Reading a Binder for a Rab-Family GTPase, One Change at a Time

The surface to picture is a mostly greasy patch of strands, edged by loops and helix ends, on a small Rab-family GTPase from Tetrahymena thermophila. Rab proteins are molecular switches that help direct membrane traffic. The binder is a 67-residue miniprotein that covers this patch with a loop and two helices. The structures and binding outcomes here are all computed, and only experiments could confirm them.

Target sequence: MSQISQPQQNQKEQYDFMVKVVLVGDEGVGKTQISRRIAGLQYNEKHTPTIGVDFKVKTMQVGNNIMKFQVWDTAGIPKYRVSNKAQYSGAAAVIVIFSFNDLQSFESVEKWIQEINFENQDSQIVRVLVGNKCDFQKEGRYATPMAAEQLAKRNNMEYIEVSAKENHNVRELFQLVGQQIYKELIDPQ
Starting binder: QRQIVKPPDGLRVLLESFMAQVRARFPDISDEELLKEVKKQFGENGIDLDEVEKLFKEIIKEEEEQQ

Here is the predicted structure of the unmutated complex.
Amino acid sequence: MSQISQPQQNQKEQYDFMVKVVLVGDEGVGKTQISRRIAGLQYNEKHTPTIGVDFKVKTMQVGNNIMKFQVWDTAGIPKYRVSNKAQYSGAAAVIVIFSFNDLQSFESVEKWIQEINFENQDSQIVRVLVGNKCDFQKEGRYATPMAAEQLAKRNNMEYIEVSAKENHNVRELFQLVGQQIYKELIDPQ
Amino acid sequence: QRQIVKPPDGLRVLLESFMAQVRARFPDISDEELLKEVKKQFGENGIDLDEVEKLFKEIIKEEEEQQ
């Protein structure tokens, strides 16, 4: 007898808030893997979105509210990149992702933050910094949690470490994002 | 712009956002081809495709009436 109930993914459309969340970061940092993990999907190489526009939906309890996330992962290939205005339109939050094993991806975080701030000057948008861990025992890590925490703090962003490969802290990431959305956009004081 | 405090019609908002992003990448895409892409992506998310197609046709009709 199983005591585990599944998330209400396809049961009904009850929610208190629906929110758009955009994933940004350099190619290869794990954006797609994070979006698939939160949706409860496993890796599926036989299906590829041919147009480079992809979203996943997930409904979660956040505090006393049921929040439905639209998690958008637009392709980073320049030929197919969506215009910056369309990418951020209606977004409640942006998740900026780097990989600890890719120093260039961490160095790019400032570029992503500048883009987010430029494209969202007229609205408050939640921003969260994510360090994605790969194989945790690799030598030659280029970014540190301390450097990432300091960068996030300078930019008034929350910081969290996840492992998309191990499915670690991915749910906690979206709990954090949902809590920040509620505090900053829904019931600010 | 920023009316996330009010709960919008979530499916329609999602569909309009997806259509806009596809059109930004493929400005010459036909409505028929766009609907095929909509059905592919929304079906992957387990969303009721009959409801999606109905909304898609409503959006297209409204766009045509505004021209």

At the start, the binder's Leu14 and Phe18, on helix 1, lie against the target's Phe55 and Trp72. On helix 2, Gln41 and Asn45 hydrogen-bond to the backbone of the target's strand around Phe55. The binder's N-terminal loop reaches Ala92 and Leu185. Each mutant below is compared with the working design, the best so far.

Q: True or false: changing helix 2 with Glu37Ala and Lys40Ala is predicted to cost the binder some of its binding.

A: False; predicted binding is about the same, and the working design stays as it was. Glu37 rests against the target's Ile51, and Ala37 only grazes it. Lys40 has just a glancing contact with Thr50, which Ala40 loses. Neither side chain seems to carry much of the interface.

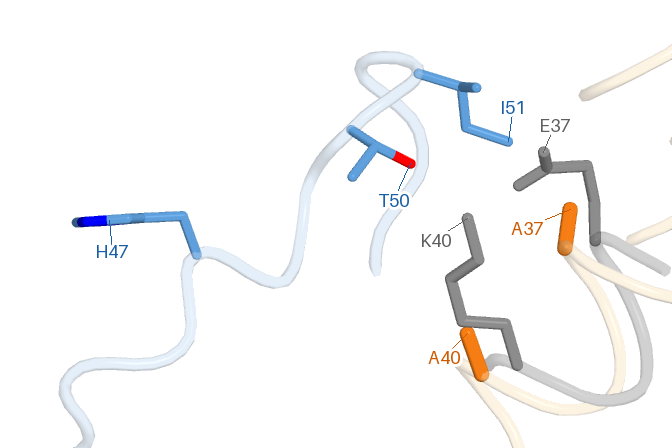
Glu37Ala and Lys40Ala near the target's His47, Thr50 and Ile51, with old side chains gray, new ones orange and target residues blue. Only one of the repeated predictions is pictured each time, with dashes for its possible hydrogen bonds; only those that persist from model to model count as bonds in the text.

Q: Is the mutant with Gln3Ala, in the N-terminal loop, and Gln21Met, on helix 1, expected to bind worse than the working design?

A: No, it is predicted to bind far better, and both changes are carried forward. Gln3 has no steady contact, while Ala3 sits against Ala92. Gln21 touches Val53, Trp72 and Val82; Met21 keeps the first two and adds Thr74, Ala86 and Gln87. A greasy side chain probably suits this pocket better than a polar one, but the whole pose shifts and the two changes can't be separated.

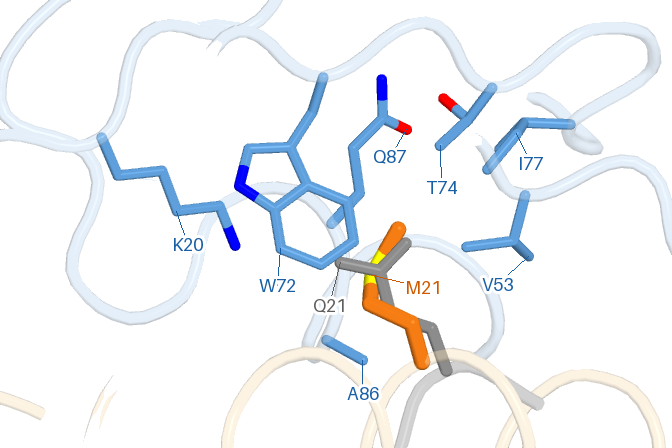
Gln21Met among the target's Val53, Trp72, Thr74, Ala86 and Gln87.

Q: Does the mutant with Ala3Gln, which restores the original loop residue, and Gln41Met, on helix 2, outperform the working design in predicted binding?

A: No, it falls far short, so neither change is kept. In the working design Ala3 touches Ala92, and Gln41 hydrogen-bonds to Asp54 and to the backbone of Phe55. The mutant's modelled pose is too uncertain to say what replaces these contacts, so the cause stays open.

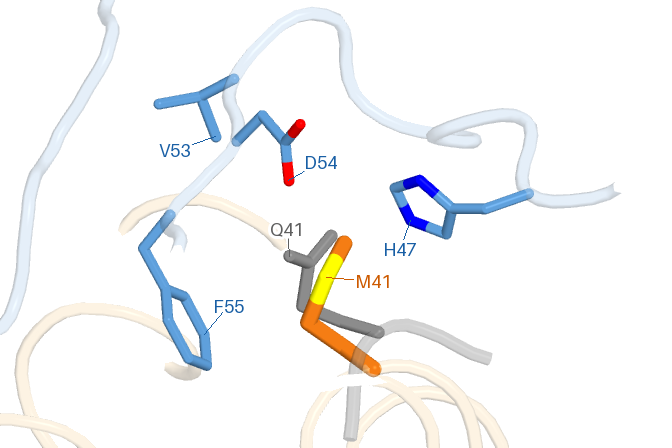
Gln41Met near the target's Val53, Asp54 and Phe55.

Q: Would Leu14Ile and Met21Leu, both on helix 1, be expected to make a weaker or a stronger partner for the target?

A: Far weaker, by prediction, and the working design stands. Ile14 still meets Phe55 and Gln70 and even adds Met18. Leu21 keeps Val53, Trp72 and Ala86 but gives up Thr74 and Gln87. The shorter reach of leucine may matter, though the contacts don't account for so large a drop.

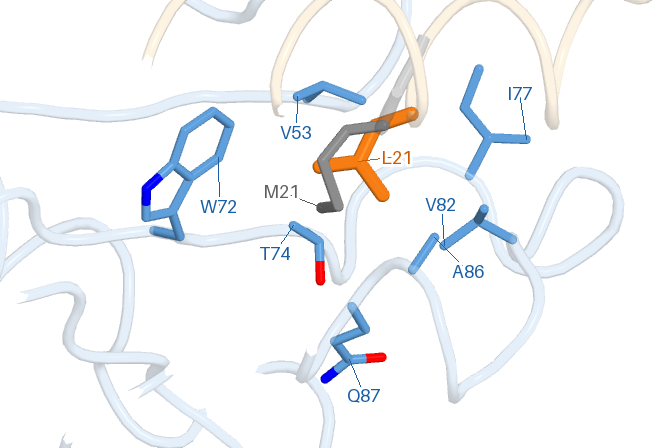
Met21Leu among the target's Val53, Trp72, Thr74, Ala86 and Gln87.

Q: Is predicted binding lost with Glu37Arg and Gln41Arg, which put two positive charges on helix 2?

A: Yes, it declines sharply, and the changes are dropped. Arg41 gains a salt bridge with Asp54 but loses the hydrogen bond to the backbone of Phe55, while Arg37 only brushes Ile51. Met21 also loses Thr74 and Gln87. The new charge pairing apparently doesn't make up for what goes missing.

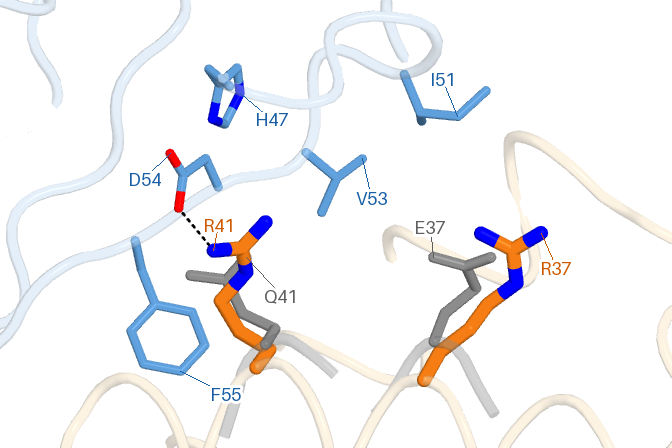
Glu37Arg and Gln41Arg beside the target's Ile51, Asp54 and Phe55.

Q: Is it correct to say that the mutant with Ser17Asn and Arg25Leu, both on helix 1, outperforms the working design in predicted binding?

A: Correct; it is predicted to bind better, and both changes are carried forward. Asn17 keeps its place against Trp72 and adds a hydrogen bond to Gln70. Arg25 merely skims Ile51, whereas Leu25 settles against Val53, Ile77 and Arg81. A greasy residue plausibly suits that spot, but the pair shares the credit.

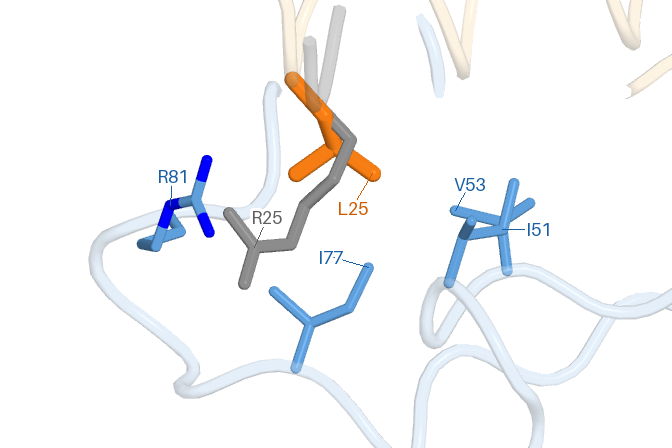
Arg25Leu beside the target's Val53, Ile77 and Arg81.

Q: True or false: Val5Thr, in the loop, and Val22Ile, on helix 1, are predicted to cost the binder some of its binding.

A: True, some binding is predicted to be lost, and the working design is unchanged. Thr5 keeps both the backbone pairing with Met18 and the contact with its side chain, and Ile22 gains a firmer touch on Ile51. These contacts don't explain the loss.

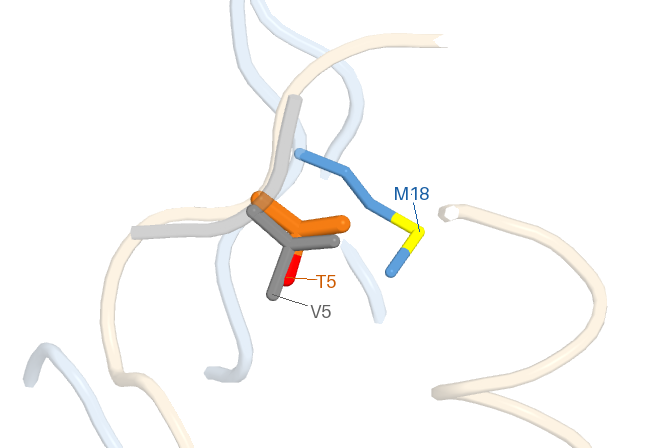
Val5Thr beside the target's Met18.

Q: Is the mutant with Lys6Pro, in the loop, and Gln41Val, on helix 2, expected to bind worse than the working design?

A: Yes, far worse, so neither change is kept. Pro6 gives up Phe17 for a faint touch on Tyr15 and Asp16. Val41 still meets Phe55 but can't make the side-chain hydrogen bonds that Gln41 makes to Asp54 and the backbone of Phe55. That lost polarity may contribute.

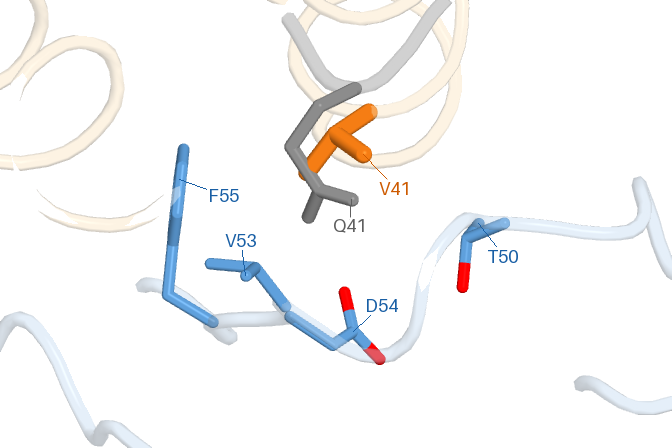
Gln41Val near the target's Thr50, Val53, Asp54 and Phe55.

Q: Does the mutant with Ala3Leu, in the loop, and Lys40Arg, on helix 2, outperform the working design in predicted binding?

A: No, it is predicted to bind worse, and Ala3 and Lys40 stay. Leu3 leaves Ala92 and lies against Gly90 instead, while Arg40 grazes Thr50 just as Lys40 does. Leucine's extra bulk may be a poor fit beside these small residues.

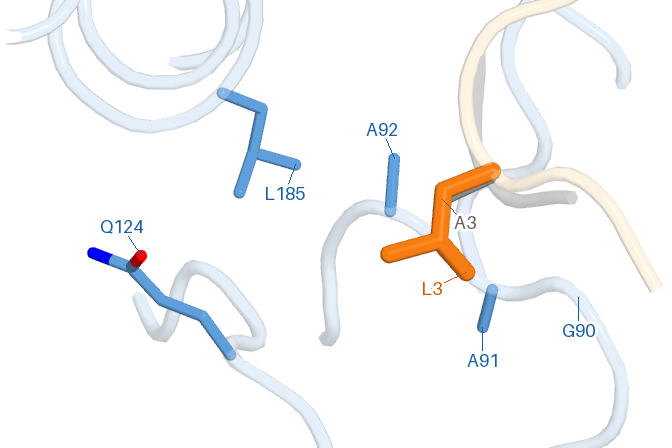
Ala3Leu near the target's Gly90, Ala91, Ala92 and Leu185.

Q: Would Glu37Lys, on helix 2, and Ile47Thr, in the loop after it, be expected to make a weaker or a stronger partner?

A: Far weaker, by prediction, and the working design holds. Glu37 and Ile47 have only slight contacts, with Ile51 and Phe55, and their replacements have none. The larger differences lie elsewhere: Leu25 loses Ile77 and its backbone hydrogen bond to Arg81, which fits the decline without proving its cause.

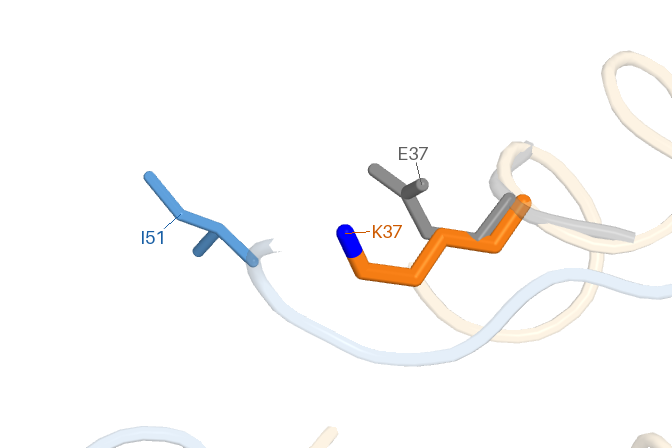
Glu37Lys beside the target's Ile51.

Q: Is predicted binding lost with Leu14Phe and Phe18Gln, at the centre of helix 1?

A: Yes, it drops steeply, and both changes are dropped. Phe14 trades Phe55 for Met18, Val57 and Lys68, keeping Gln70. Gln18 still touches Phe55 and Trp72, but a polar side chain is probably a poorer match for two aromatic rings.

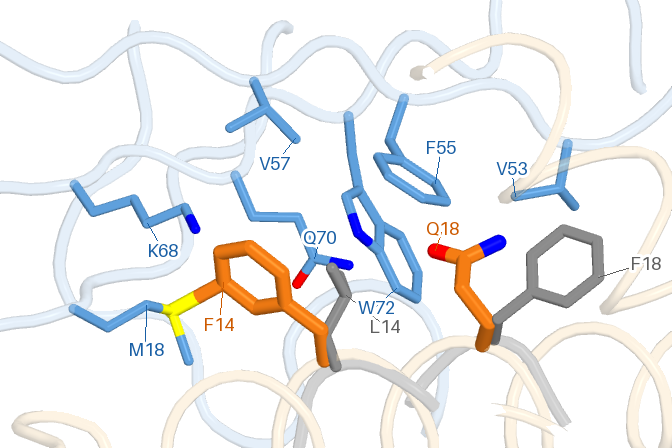
Leu14Phe and Phe18Gln among the target's Met18, Phe55, Val57, Lys68, Gln70 and Trp72.

Q: Is it correct to say that the mutant with Gln1His, at the start of the loop, and Phe42Glu, on helix 2, outperforms the working design in predicted binding?

A: Incorrect; it falls far behind, and the working design stays. His1 moves from Ser89 to Leu185. Phe42 lies against Phe55, and Glu42 touches nothing steadily. Swapping an aromatic ring for a charge likely hurts there, though the changes came together.

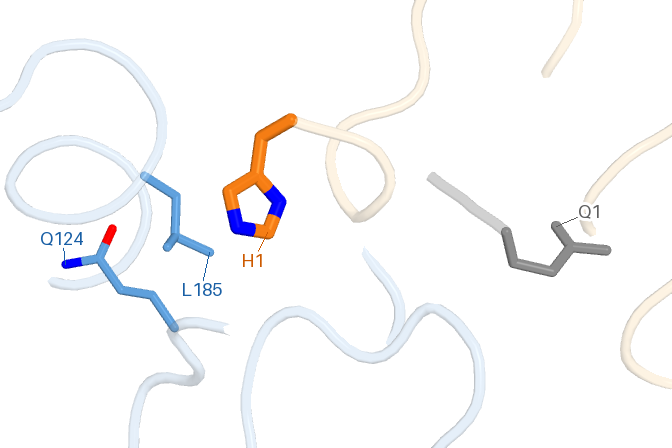
Gln1His near the target's Gln124 and Leu185, with the old binder laid onto the new pose.

Q: True or false: Val13Leu and Ala24Thr, both on helix 1, are predicted to cost the binder some of its binding.

A: True, and the predicted loss is large, so neither is carried forward. Val13 touches Met18, but Leu13 finds no steady partner. Thr24 rests against Ser83, where Ala24 only grazed it. Asn17 also loses its hydrogen bond to Gln70. Larger side chains may disturb the fit of the helix.

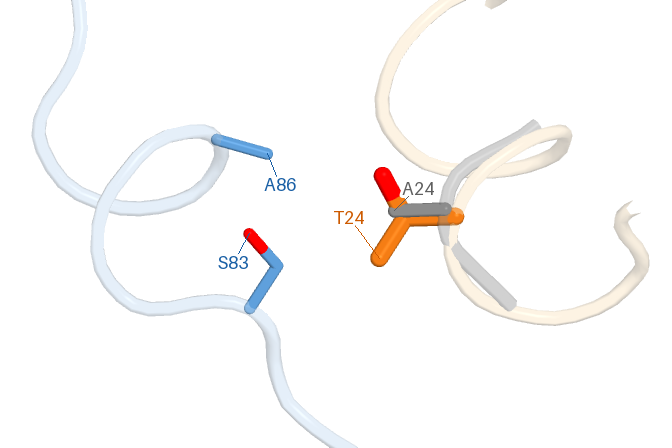
Ala24Thr beside the target's Ser83 and Ala86.

Q: Is the mutant with Val5Ala, in the first loop, and Ile47Phe, in the loop after helix 2, expected to bind worse than the working design?

A: Yes, it is predicted to be worse, and both changes are left behind. Ala5 keeps the backbone pairing with Met18 but is too small to hold the side-chain contact, and Val13 leaves Met18 too. Phe47 gains Val57, which apparently doesn't compensate.

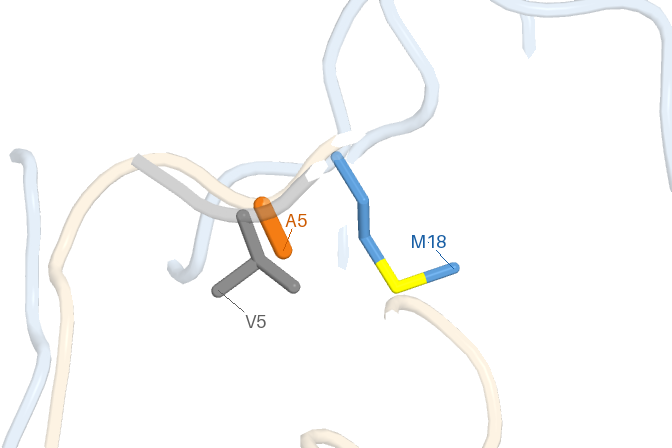
Val5Ala beside the target's Met18.

Q: Does the mutant with Ala3Tyr, in the loop, and Lys40Leu, on helix 2, outperform the working design in predicted binding?

A: No, it underperforms by a wide margin, and Ala3 and Lys40 remain. Tyr3 leaves Ala92 for Gly90 and Ser123, and even hydrogen-bonds to Ser123. Leu40 touches nothing steadily. The bulky ring may disturb the loop's fit at a cost the new bond doesn't repay.

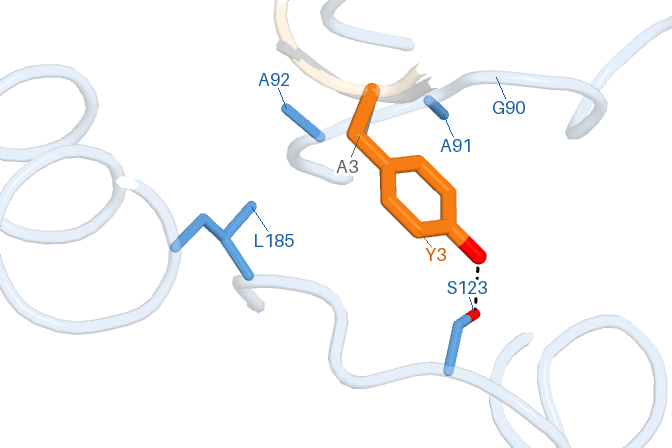
Ala3Tyr near the target's Gly90, Ala92 and Ser123.

Q: Would Pro8Glu and Val13Asn, both on helix 1, be expected to make a weaker or a stronger partner?

A: Stronger, by prediction, and both changes join the working design. Position 8 has no steady contact before or after. Asn13 gives up Met18 and hydrogen-bonds to Gln70, a polar match that may help. Pro7 gains Asp16, while Lys6 loses Phe17 and Gly10 its backbone bond to Tyr15, so the credit stays shared.

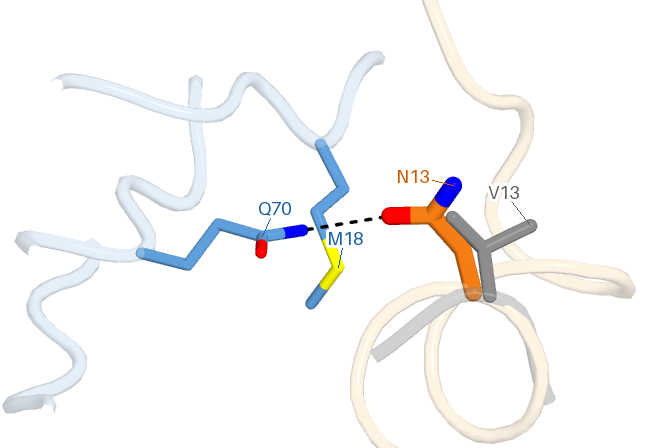
Val13Asn beside the target's Met18 and Gln70.

Q: Is predicted binding lost with Leu14Pro, on helix 1, and Phe42Tyr, on helix 2?

A: Yes, it falls sharply, and the working design stays. Pro14 touches Met18 but loses Phe55, Gln70 and Trp72, and both Asn13 and Asn17 lose their bonds to Gln70. Tyr42 still meets Phe55. Proline fits poorly within a helix, which probably explains part of the damage.

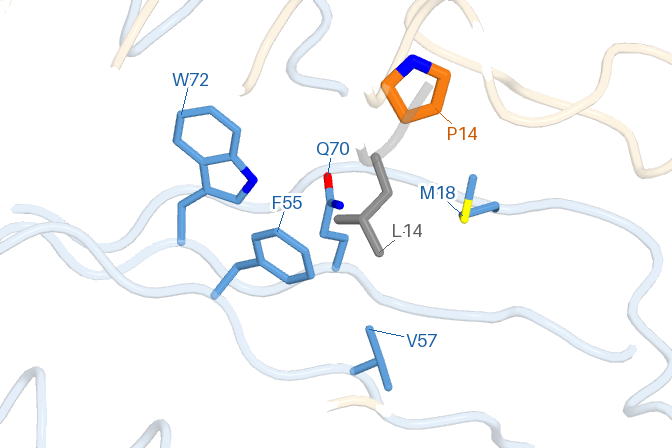
Leu14Pro among the target's Met18, Phe55, Gln70 and Trp72.

Q: Is it correct to say that the mutant with Gln1Asn, in the loop, and Gln41Met, on helix 2, outperforms the working design in predicted binding?

A: Incorrect; the two are predicted to perform about alike, so the working design is kept. Asn1 loses a faint touch on Ser89 and Gly90. Met41 loses the hydrogen bonds to Asp54 and the backbone of Phe55 but still lies against both residues, which may be enough to offset the loss.

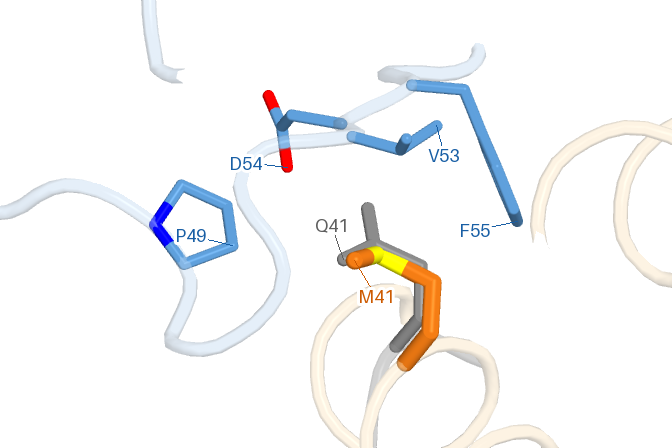
Gln41Met near the target's Pro49, Val53, Asp54 and Phe55.

The best design overall is therefore the start plus Gln3Ala, Pro8Glu, Val13Asn, Ser17Asn, Gln21Met and Arg25Leu, and it is predicted to bind far better than the start.

Final binder: QRAIVKPEDGLRNLLENFMAMVRALFPDISDEELLKEVKKQFGENGIDLDEVEKLFKEIIKEEEEQQ

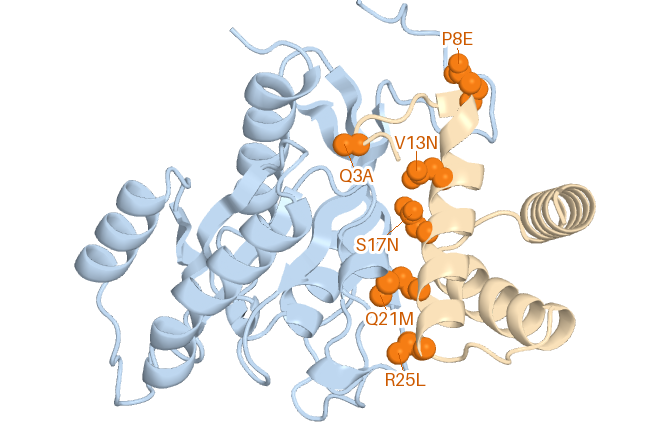
The whole final complex, with the target pale blue, the binder pale orange and the side chains that differ from the start shown as orange spheres.

What does this target want from a binder? The predictions favor a greasy face on helix 1: Leu14 and Phe18 against Phe55 and Trp72, Met21 reaching from Val53 to Gln87, and Leu25 by Ile77 and Arg81. Beside it, Asn13 and Asn17 offer polar partners to Gln70. In the loop, position 3 favors small alanine, since glutamine, leucine and tyrosine all appear in weaker mutants, and Val5 seems best left alone beside Met18. On helix 2, Phe42 suits Phe55, while Asn45 holds the backbone of Phe55 and Val57 but was never changed.

What is best avoided? The predictions disfavor bulk at position 3, proline at 14, a charge at 42 and positive charge at 37. Position 41 is less settled: arginine and valine came with large losses, but methionine came with one large loss and one draw. Every mutant carried two changes, so these are leanings rather than proofs for any single residue.